# Side-chain changes in a minibinder against transaldolase

The target was transaldolase from Bacillota.

Target sequence: MKLLIDSANIEHIKQINHDYPVDGVTTNPTLIAKENRDFYQLIKEIRTVIGESKLLFVQTVSEATDAIVQEALEIWKALDKNVVIKIPVTVEGIKAIKELKKQGIKTLATTVYTPMNAFVAAKAGADYVAPYVNRIENLNGKGTEVVQEIKQIFTNASFTCEIISASFKNVQQIKEVCLSGSDVITVPPTLINQFLQVSSIKEDVERFKLDWQKSIQGKEG

Starting minibinder sequence: MKEAIFFAENLPDLDSHDADALIVFAAEKRAKGPRPELTAEDRKILKEGFGLTDEEIELFARFFQ

This is the structural model for those sequences.
């Protein structure tokens, strides 16, 4: 299972990439916009930070098929042939995914809410699909169940498309999709840092210290 | 990109995956015809499903018209 950083902030990406065993970065238009940087300069800097061997996902913002394809080609040429182009699962997006597959450009179908969203995207040639786990929960669905159903569909259909679960409120949701057959998770830096943040560890260590000290102090005779 | 800038400036606390969902929501409304209007059901979804205030919903409505 691969772990990706869901961020466009250079300093956060550097820190997490240094501290944790990560395999790449996903961005989205809102994350990029919040950085107030030139788009192409920012994505090139992200690539420099993570290196050429790690995954990098960059999303198009155009709505019509031909514009999506042209934007994807521009990103692909500006970065490298290893970038994966994120495209929302709309009718225009699905057509763009089909065209990009013919051109050998890797895609991730994003904003996936249902197993049939994932089926259509994979059938069109997407290399990845991104169910938005917490978004599904907010729509009164069960994000973990959607991930499980996607995995079963892909297995039954012999699709090689991989599941990148995204959109998390807490570590519990992340754990649940790991157990549910997700191939990849993409997680914001704040939640990645919580993977090792267990208050009981500190309490247990302090208890071990106290117990050890009592054993040494109480030994007489 | 203009939608992403709009969300960054006007809804800075909105999670980026929720923002992505709103971008798709807007695109689908625009695809149904010129000058789409938010129905009562649309406003309920924006308020209850995305947590937008009435003021934020009105800003959103003006943006994609």
């Amino acid at each position: 299972m691969k772990l990706l950083i869901d961020s466009a902030n250079i300093e956060h990406i550097k820190q997490i990439n240094h501290d944790y065993p990560v395999d790449g970065v996903t961005t989205n238009p809102t994350l990029i916009a919040k950085e107030n940087r030139d788009f192409y300069q920012l994505i090139k800097e992200i690539r420099t930070v993570i290196g050429e061997s790690k995954l990098l996902f960059v999303q198009t913002v155009s709505e019509a098929t031909d514009a999506i394809v042209q934007e994807a080609l521009e990103i692909w040429k500006a970065l490298d042939k290893n970038v994966v182009i994120k495209i929302p699962v709309t009718v225009e997006g699905i057509k763009a995914i089909k065209e990009l597959k013919k051109q050998g450009i890797k895609t991730l179908a994003t904003t996936v809410y249902t197993p049939m969203n994932a089926f259509v995207a994979a059938k069109a040639g997407a290399d990845y699909v991104a169910p938005y786990v917490n978004r599904i929960e907010n729509l009164n669905g069960k994000g973990t169940e959607v991930v499980q159903e996607i995995k079963q569909i892909f297995t039954n259909a012999s699709f090689t498309c991989e599941i990148i679960s995204a959109s998390f409120k807490n570590v519990q949701q992340i754990k649940e999709v790991c157990l549910s057959g997700s191939d990849v998770i993409t997680v914001p830096p704040t939640l990645i840092n919580q993977f090792l943040q267990v208050s009981s560890i500190k309490e247990d260590v302090e208890r071990f210290k106290l117990d050890w000290q009592k054993s040494i102090q109480g030994k007489e005779g | 990109m203009k939608e992403a800038i709009f969300f960054a400036e006007n809804l800075p606390d909105l999670d980026s995956h929720d923002a992505d969902a709103l971008i798709v929501f807007a695109a689908e409304k625009r695809a149904k015809g010129p000058r789409p209007e938010l129905t009562a059901e649309d406003r309920k979804i924006l308020k209850e499903g995305f947590g937008l205030t009435d003021e934020e919903i009105e800003l959103f409505a003006r943006f994609f018209q």

All structures and effects described here were obtained by computation, and none was measured experimentally.

## Step 1: Ala4Val/Asp20Phe/Arg30His

In the starting binder, Ala4 rested on target Pro29, Asp20 touched target Asn28 and hydrogen-bonded to target Tyr132, and Arg30 formed a salt bridge with target Glu63. Given these changes, the variant was expected to bind less well than the start, which remained the current lead.

The variant could not be placed reliably. Phenylalanine cannot reproduce aspartate's hydrogen bond, and histidine is shorter than arginine and mostly neutral, so two polar links were probably lost.

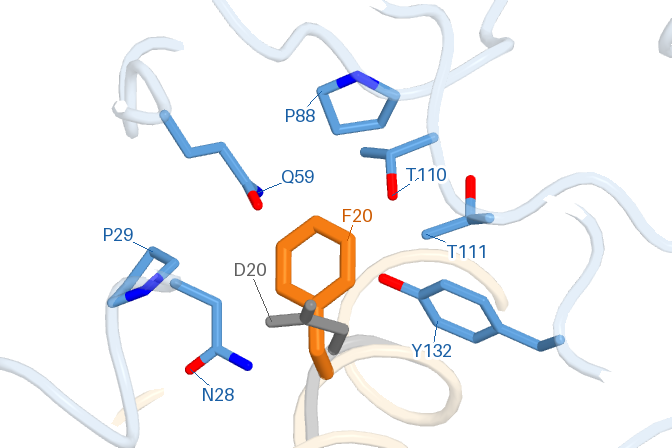
Asp20Phe is shown with the old side chain in gray, the new one in orange, and target residues, including Asn28, Gln59 and Tyr132, in blue. In every panel, a dashed line is a polar contact in that particular model; the discussion ignores those that don't recur across predictions.

## Step 2: Ala19Leu/Val24Ile

On the binder's second helix, Ala19 lay against target Thr30, and Val24 against target Pro88 and Thr111. With both enlarged, the predicted interaction was undermined, and the pair was dropped.

No dependable arrangement emerged. Both positions stayed hydrophobic, which suggested that at least one lacked room for extra bulk.

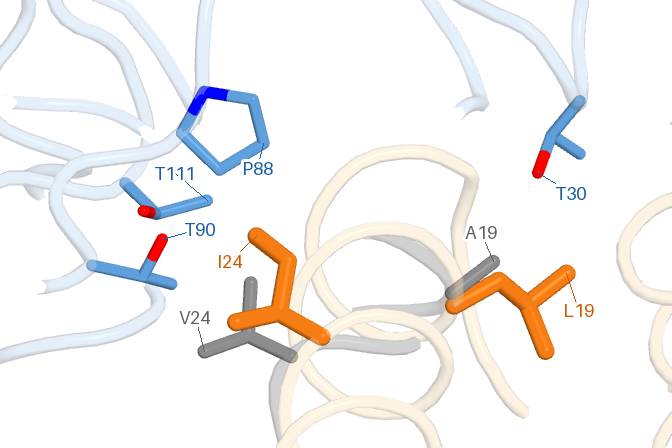
Val24Ile and Ala19Leu are shown with target Thr30, Pro88, Thr90 and Thr111.

## Step 3: Ala4Gly/Asp18Gly

Glycine replaced binder Ala4, which touched target Pro29, and binder Asp18, which formed a salt bridge with target Arg135. In the presence of these changes, modelled binding appeared diminished, and the current lead stood.

The new contacts were uncertain. Glycine offers neither a methyl group nor a charge, and its flexibility may also have loosened the two helices.

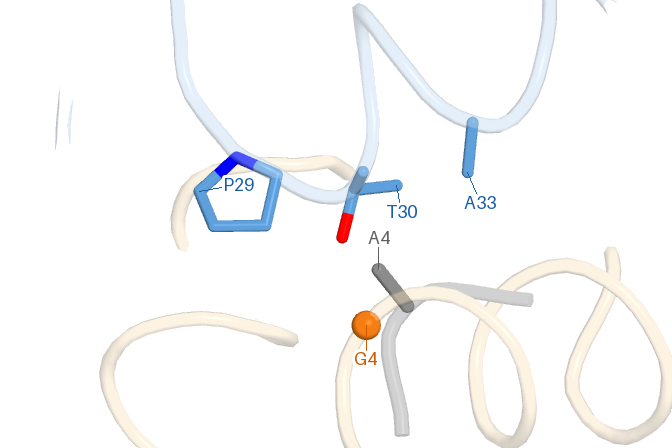
Ala4Gly is shown with target Pro29, Thr30 and Ala33.

## Step 4: Ala4Gln/Ile5Thr/Leu14Met

Binder Ala4 sat on target Pro29, while binder Ile5 and Leu14 only grazed target Ala33 and Lys34, respectively. The three changes weakened predicted binding and were discarded.

The complex was poorly defined. Glutamine may have been too large beside the proline, although its effect was not isolated.

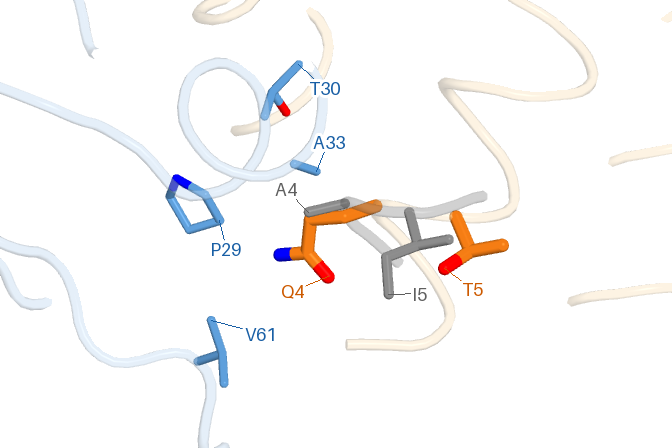
Ala4Gln and Ile5Thr are shown with target Pro29, Thr30, Ala33 and Val61.

## Step 5: Leu11Met/Asp20Asn

Binder Leu11, in a loop, had no lasting target contact, whereas Asp20 met target Asn28 and Tyr132. The computed verdict was a probable gain in affinity, and the variant became the current lead.

Asn20 hydrogen-bonded to target Gln59 as well as Tyr132, while Met11 remained unengaged. Elsewhere, binder Met1 reached target Ile32, and binder Glu28 reached target Thr90. An amide can both donate and accept hydrogen bonds and costs less to bury than a charge, making Asn20 a plausible but unproven contributor.

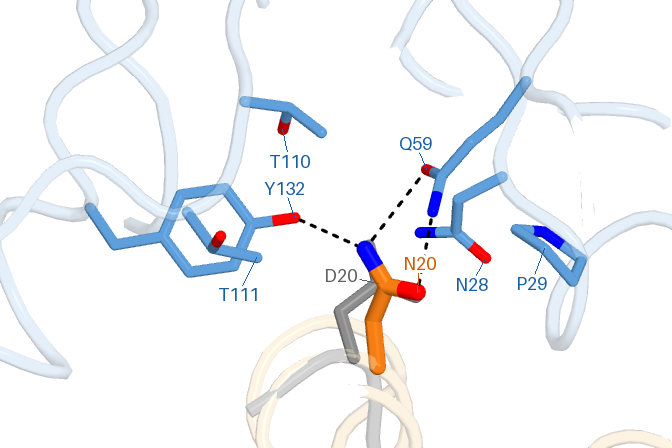
Asp20Asn is shown among target residues including Asn28, Gln59 and Tyr132.

## Step 6: Ser16His/Arg30Asn

Binder Ser16 hydrogen-bonded to target Asn28 and nestled against target Thr30 and Leu31, while Arg30 paired with target Glu63. By the model's reckoning, the variant bound far more weakly than the current lead.

Its position was unresolved. A histidine ring may have crowded the serine's niche, and neutral asparagine could not preserve the salt bridge.

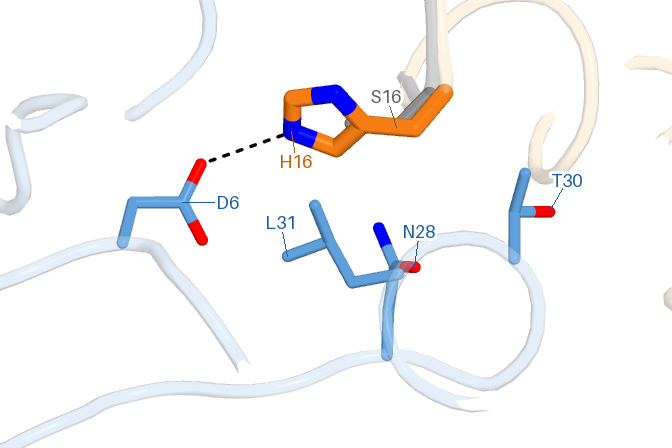
Ser16His is shown with target Asp6, Asn28, Thr30 and Leu31.

## Step 7: Asn20Leu/Phe50Leu

Binder Asn20 bonded to target Gln59 and Tyr132, and Phe50, on the binder's third helix, leaned on target Arg135. Given leucine at both positions, binding was expected to fall far short of the current lead's.

No trustworthy complex resulted. Leucine's side chain cannot form hydrogen bonds or offer arginine an aromatic face, and either deficit could have mattered.

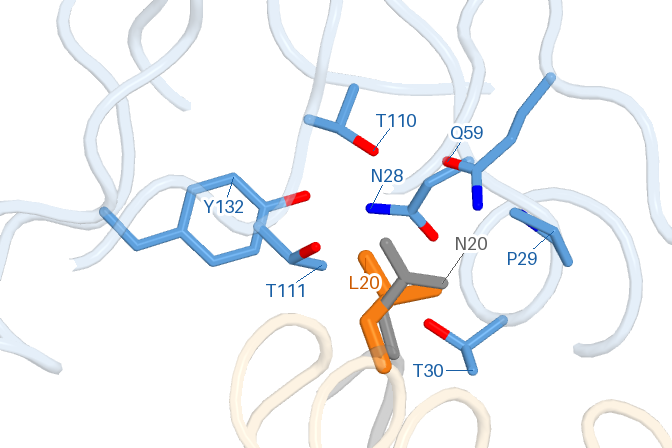
Asn20Leu is shown among target residues including Gln59, Thr111 and Tyr132.

## Step 8: Ile5Leu/Val24Ser/Phe50Trp

Binder Ile5 brushed target Ala33, Val24 rested on target Pro88, and Phe50 met target Arg135. Owing to these changes, the modelled interaction was severely undermined.

The new contacts could not be established. Serine probably suited the nonpolar proline less well than valine, and tryptophan, although aromatic, may have been too large.

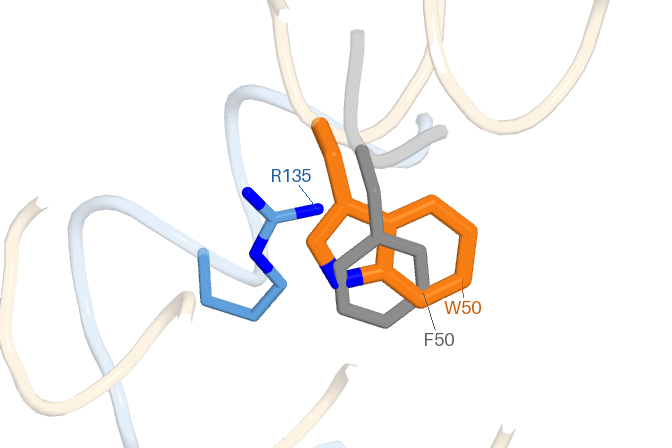
Phe50Trp is shown with target Arg135.

## Step 9: Glu3Asp/Ala21Asp/Phe50Met

Binder Glu3 lay near the similarly charged target Glu63, Ala21 skimmed target Tyr113 and Arg135, and Phe50 pressed against that same arginine. With these changes present, predicted binding appeared greatly diminished.

The model found no convincing placement. Possible causes included partial burial of a charge at binder position 21 and loss of the ring at position 50.

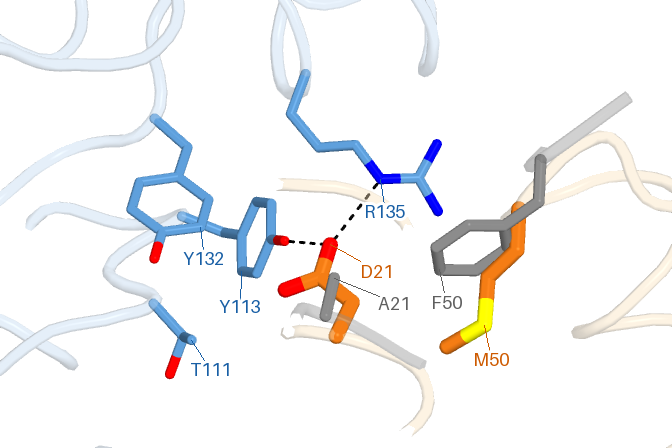
Ala21Asp and Phe50Met are shown with target Thr111, Tyr113, Tyr132 and Arg135.

## Step 10: Met1Phe/His17Asp/Ala27Tyr

Binder Met1 contacted target Pro29, Ile32 and Val61. Binder His17 hydrogen-bonded to target Asp6 and touched target Tyr132 and Ser167, while Ala27 met target Glu63. The changes weakened computed binding and were not kept.

The geometry was uncertain, but an aspartate facing target Asp6 would plausibly have turned a hydrogen bond into repulsion.

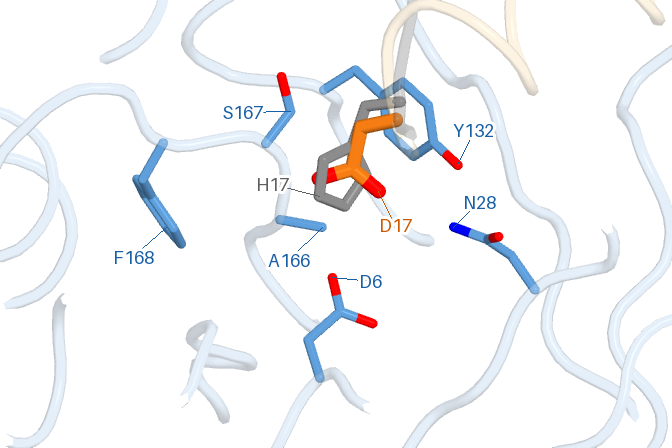
His17Asp is shown among target residues including Asp6, Tyr132 and Ser167.

## Step 11: Ser16Leu/Arg30Asn

This pair replaced binder Ser16, bonded to target Asn28, and Arg30, paired with target Glu63. The predicted result was a probable large loss in affinity.

No reliable fit was found. Because Arg30Asn also appeared in step 6, crowding at position 16 could not be separated from loss of the salt bridge.

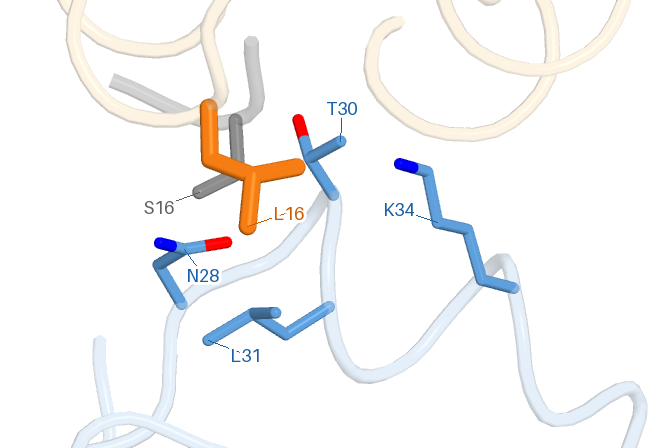
Ser16Leu is shown with target Asn28, Thr30, Leu31 and Lys34.

## Step 12: Asp18Arg/Ala21Asp

Binder Asp18 formed a salt bridge with target Arg135, which binder Ala21 touched lightly. The model judged the variant a much weaker binder than the current lead.

Its placement was doubtful. Arg18 probably repelled the target arginine, and supplying an acid one helical turn away evidently did not compensate.

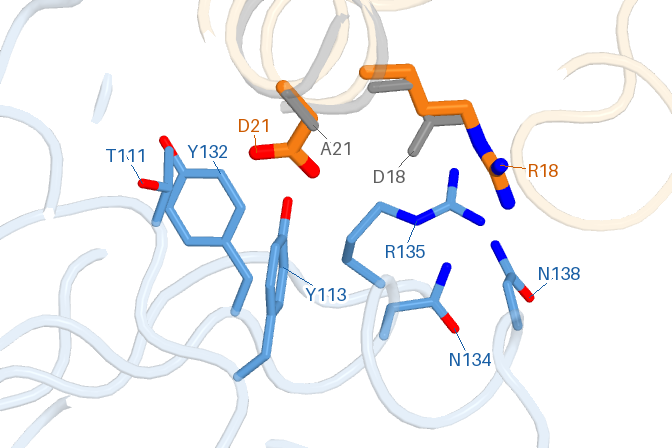
Ala21Asp and Asp18Arg are overlaid on the earlier design's pose, with target residues including Tyr113, Arg135 and Asn138.

## Step 13: Ala26Met/Ala27Tyr/Gly49Asn

Binder Ala26 had no persistent partner, Ala27 touched target Glu63, and Gly49 bonded through its backbone to target Arg135. Given these changes, the variant was expected to surpass the current lead in binding, and it took over.

Tyr27 kept the Glu63 contact and hydrogen-bonded to the backbone of target Val61. Asn49 retained the backbone bond and reached target Leu139, while Met26 found no partner. Binder Val24 regained target Thr111, although Met1 lost target Pro29. The longer side chains at 27 and 49 probably extended the interface, and in step 10 any benefit of Tyr27 may have been masked by the accompanying changes.

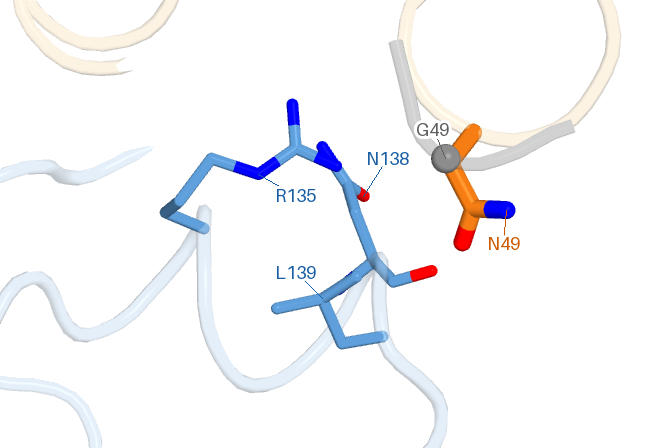
Gly49Asn is shown with target Arg135, Asn138 and Leu139.

## Step 14: Asp18Glu/Ala21Tyr/Ile23Tyr

Binder Asp18 paired with target Arg135, Ala21 grazed target Tyr113 and Arg135, and Ile23 just reached target Thr30. With all three enlarged, the predicted interaction was badly undermined.

No clear binding mode emerged. Since the charge at position 18 was conserved, added length or bulk seemed the likelier problem.

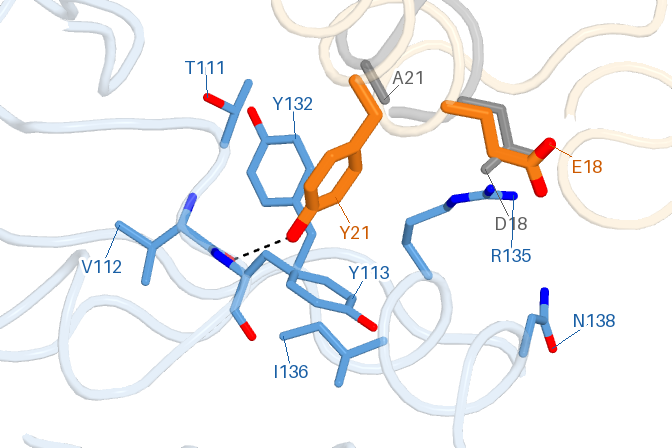
Ala21Tyr and Asp18Glu are shown among target residues including Tyr113, Tyr132 and Arg135.

## Step 15: Glu3Asp/Ile45Leu/Phe64Leu

Binder Glu3 sat near target Glu63, whereas binder Ile45 and Phe64 had no consistent target contacts. In the presence of these changes, modelled binding appeared enhanced, and the variant became the current lead.

Asp3 still faced a like charge, Leu45 only brushed target Leu139, and Leu64 stayed unengaged. Binder Met1 recovered its contact with target Pro29. These small differences did not clearly explain the gain.

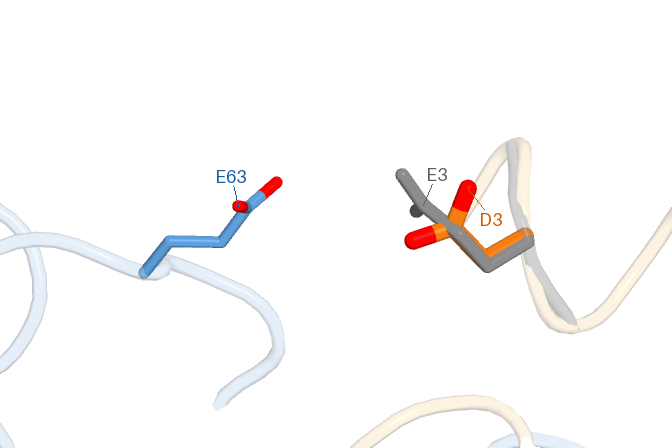
Glu3Asp is shown with target Glu63.

## Step 16: Ala4Val/Ser16Met

Binder Ala4 lay on target Pro29, and Ser16 sat among target Asn28, Thr30 and Leu31. Enlarging both sharply weakened predicted binding.

The variant had no well-defined position. This loss came with Arg30 intact, supporting the inference that at least one of the two sites needed a small residue.

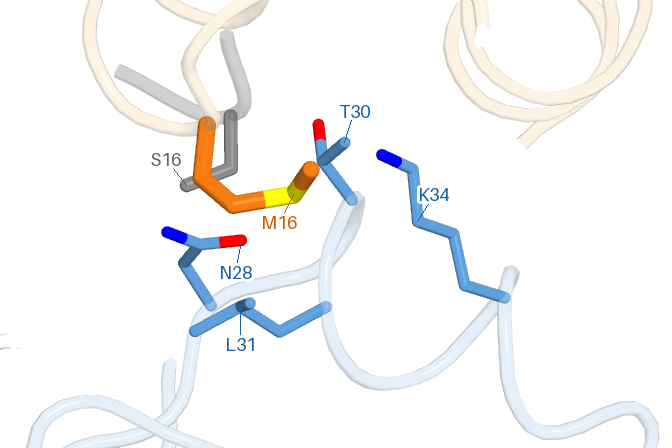
Ser16Met is shown with target Asn28, Thr30, Leu31 and Lys34.

## Step 17: Tyr27Ala/Asn49Gly/Glu56Gln

Binder Tyr27 bonded to the backbone of target Val61. Binder Asn49 by now hydrogen-bonded to target Arg135 and the backbone of target Asn138, and touched target Leu139. Binder Glu56 had no regular partner. The computed verdict was a probable loss in affinity, so the current lead was retained.

Ala27 kept only the contact with target Glu63, and Gly49 only its backbone bond to target Arg135, while Gln56 stayed unengaged. Reversing two changes from step 13 thus supported their joint value without separating them.

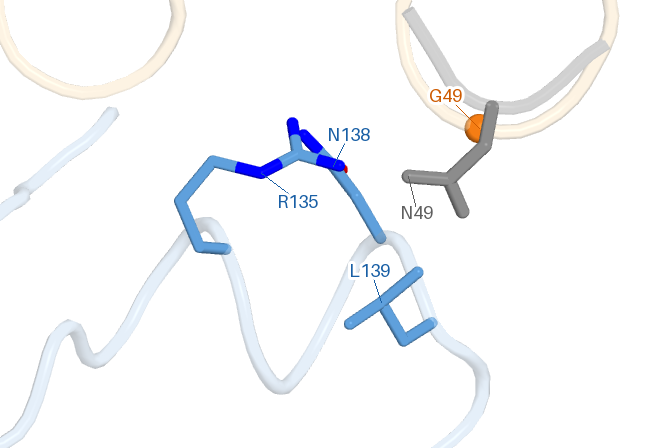
Asn49Gly is shown with target Arg135, Asn138 and Leu139.

## Step 18: Asp18Asn/Ala19Pro/Phe50Thr

Binder Asp18 and Phe50 both engaged target Arg135, and Ala19 touched target Thr30. By the model's reckoning, this variant bound far more weakly than the current lead.

Its contacts could not be assigned. The changes removed both the charge and the ring beside the arginine, and proline may have distorted the second helix.

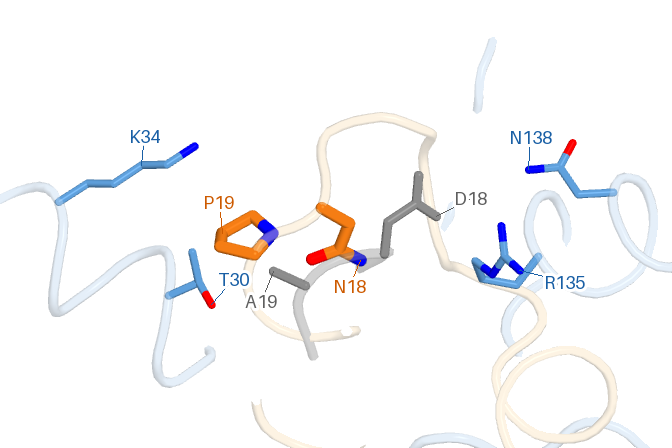
Asp18Asn and Ala19Pro are overlaid on the earlier design's pose, with target Thr30, Lys34, Arg135 and Asn138.

## The final design and the target's preferences

The best design came from step 15 and carried Glu3Asp/Leu11Met/Asp20Asn/Ala26Met/Ala27Tyr/Ile45Leu/Gly49Asn/Phe64Leu. It was predicted to bind far better than the start, through a confidently modelled interface.

Final sequence: MKDAIFFAENMPDLDSHDANALIVFMYEKRAKGPRPELTAEDRKLLKENFGLTDEEIELFARFLQ

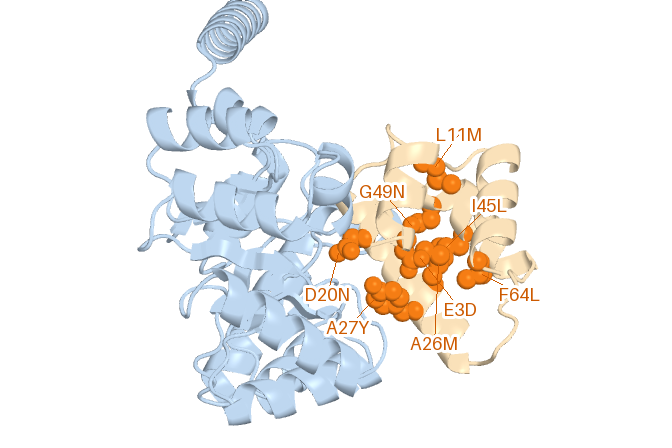
The whole final complex is shown with the target in pale blue, the binder in pale orange, and side chains that differ from the start as orange spheres.

The predictions favored an interface carried by the binder's second helix, although every preference was inferred from combined changes. Its polar core used a small hydroxyl at 16 for target Asn28, histidine at 17 for target Asp6, a short acid at 18 for target Arg135, and an amide at 20 for target Gln59 and Tyr132. Farther along, valine at 24 suited target Pro88 and Thr111, tyrosine at 27 reached the backbone of target Val61, and arginine at 30 paired with target Glu63.

Beyond that helix, the predictions favored methionine at 1 against the target's nonpolar patch around Pro29, with asparagine at 49 and phenylalanine at 50 near target Arg135. They disfavored combinations that enlarged binder positions 4, 16, 19 or 21, made 20 hydrophobic, placed repelling charges at 17 or 18, or introduced glycine or proline into the contacting helices.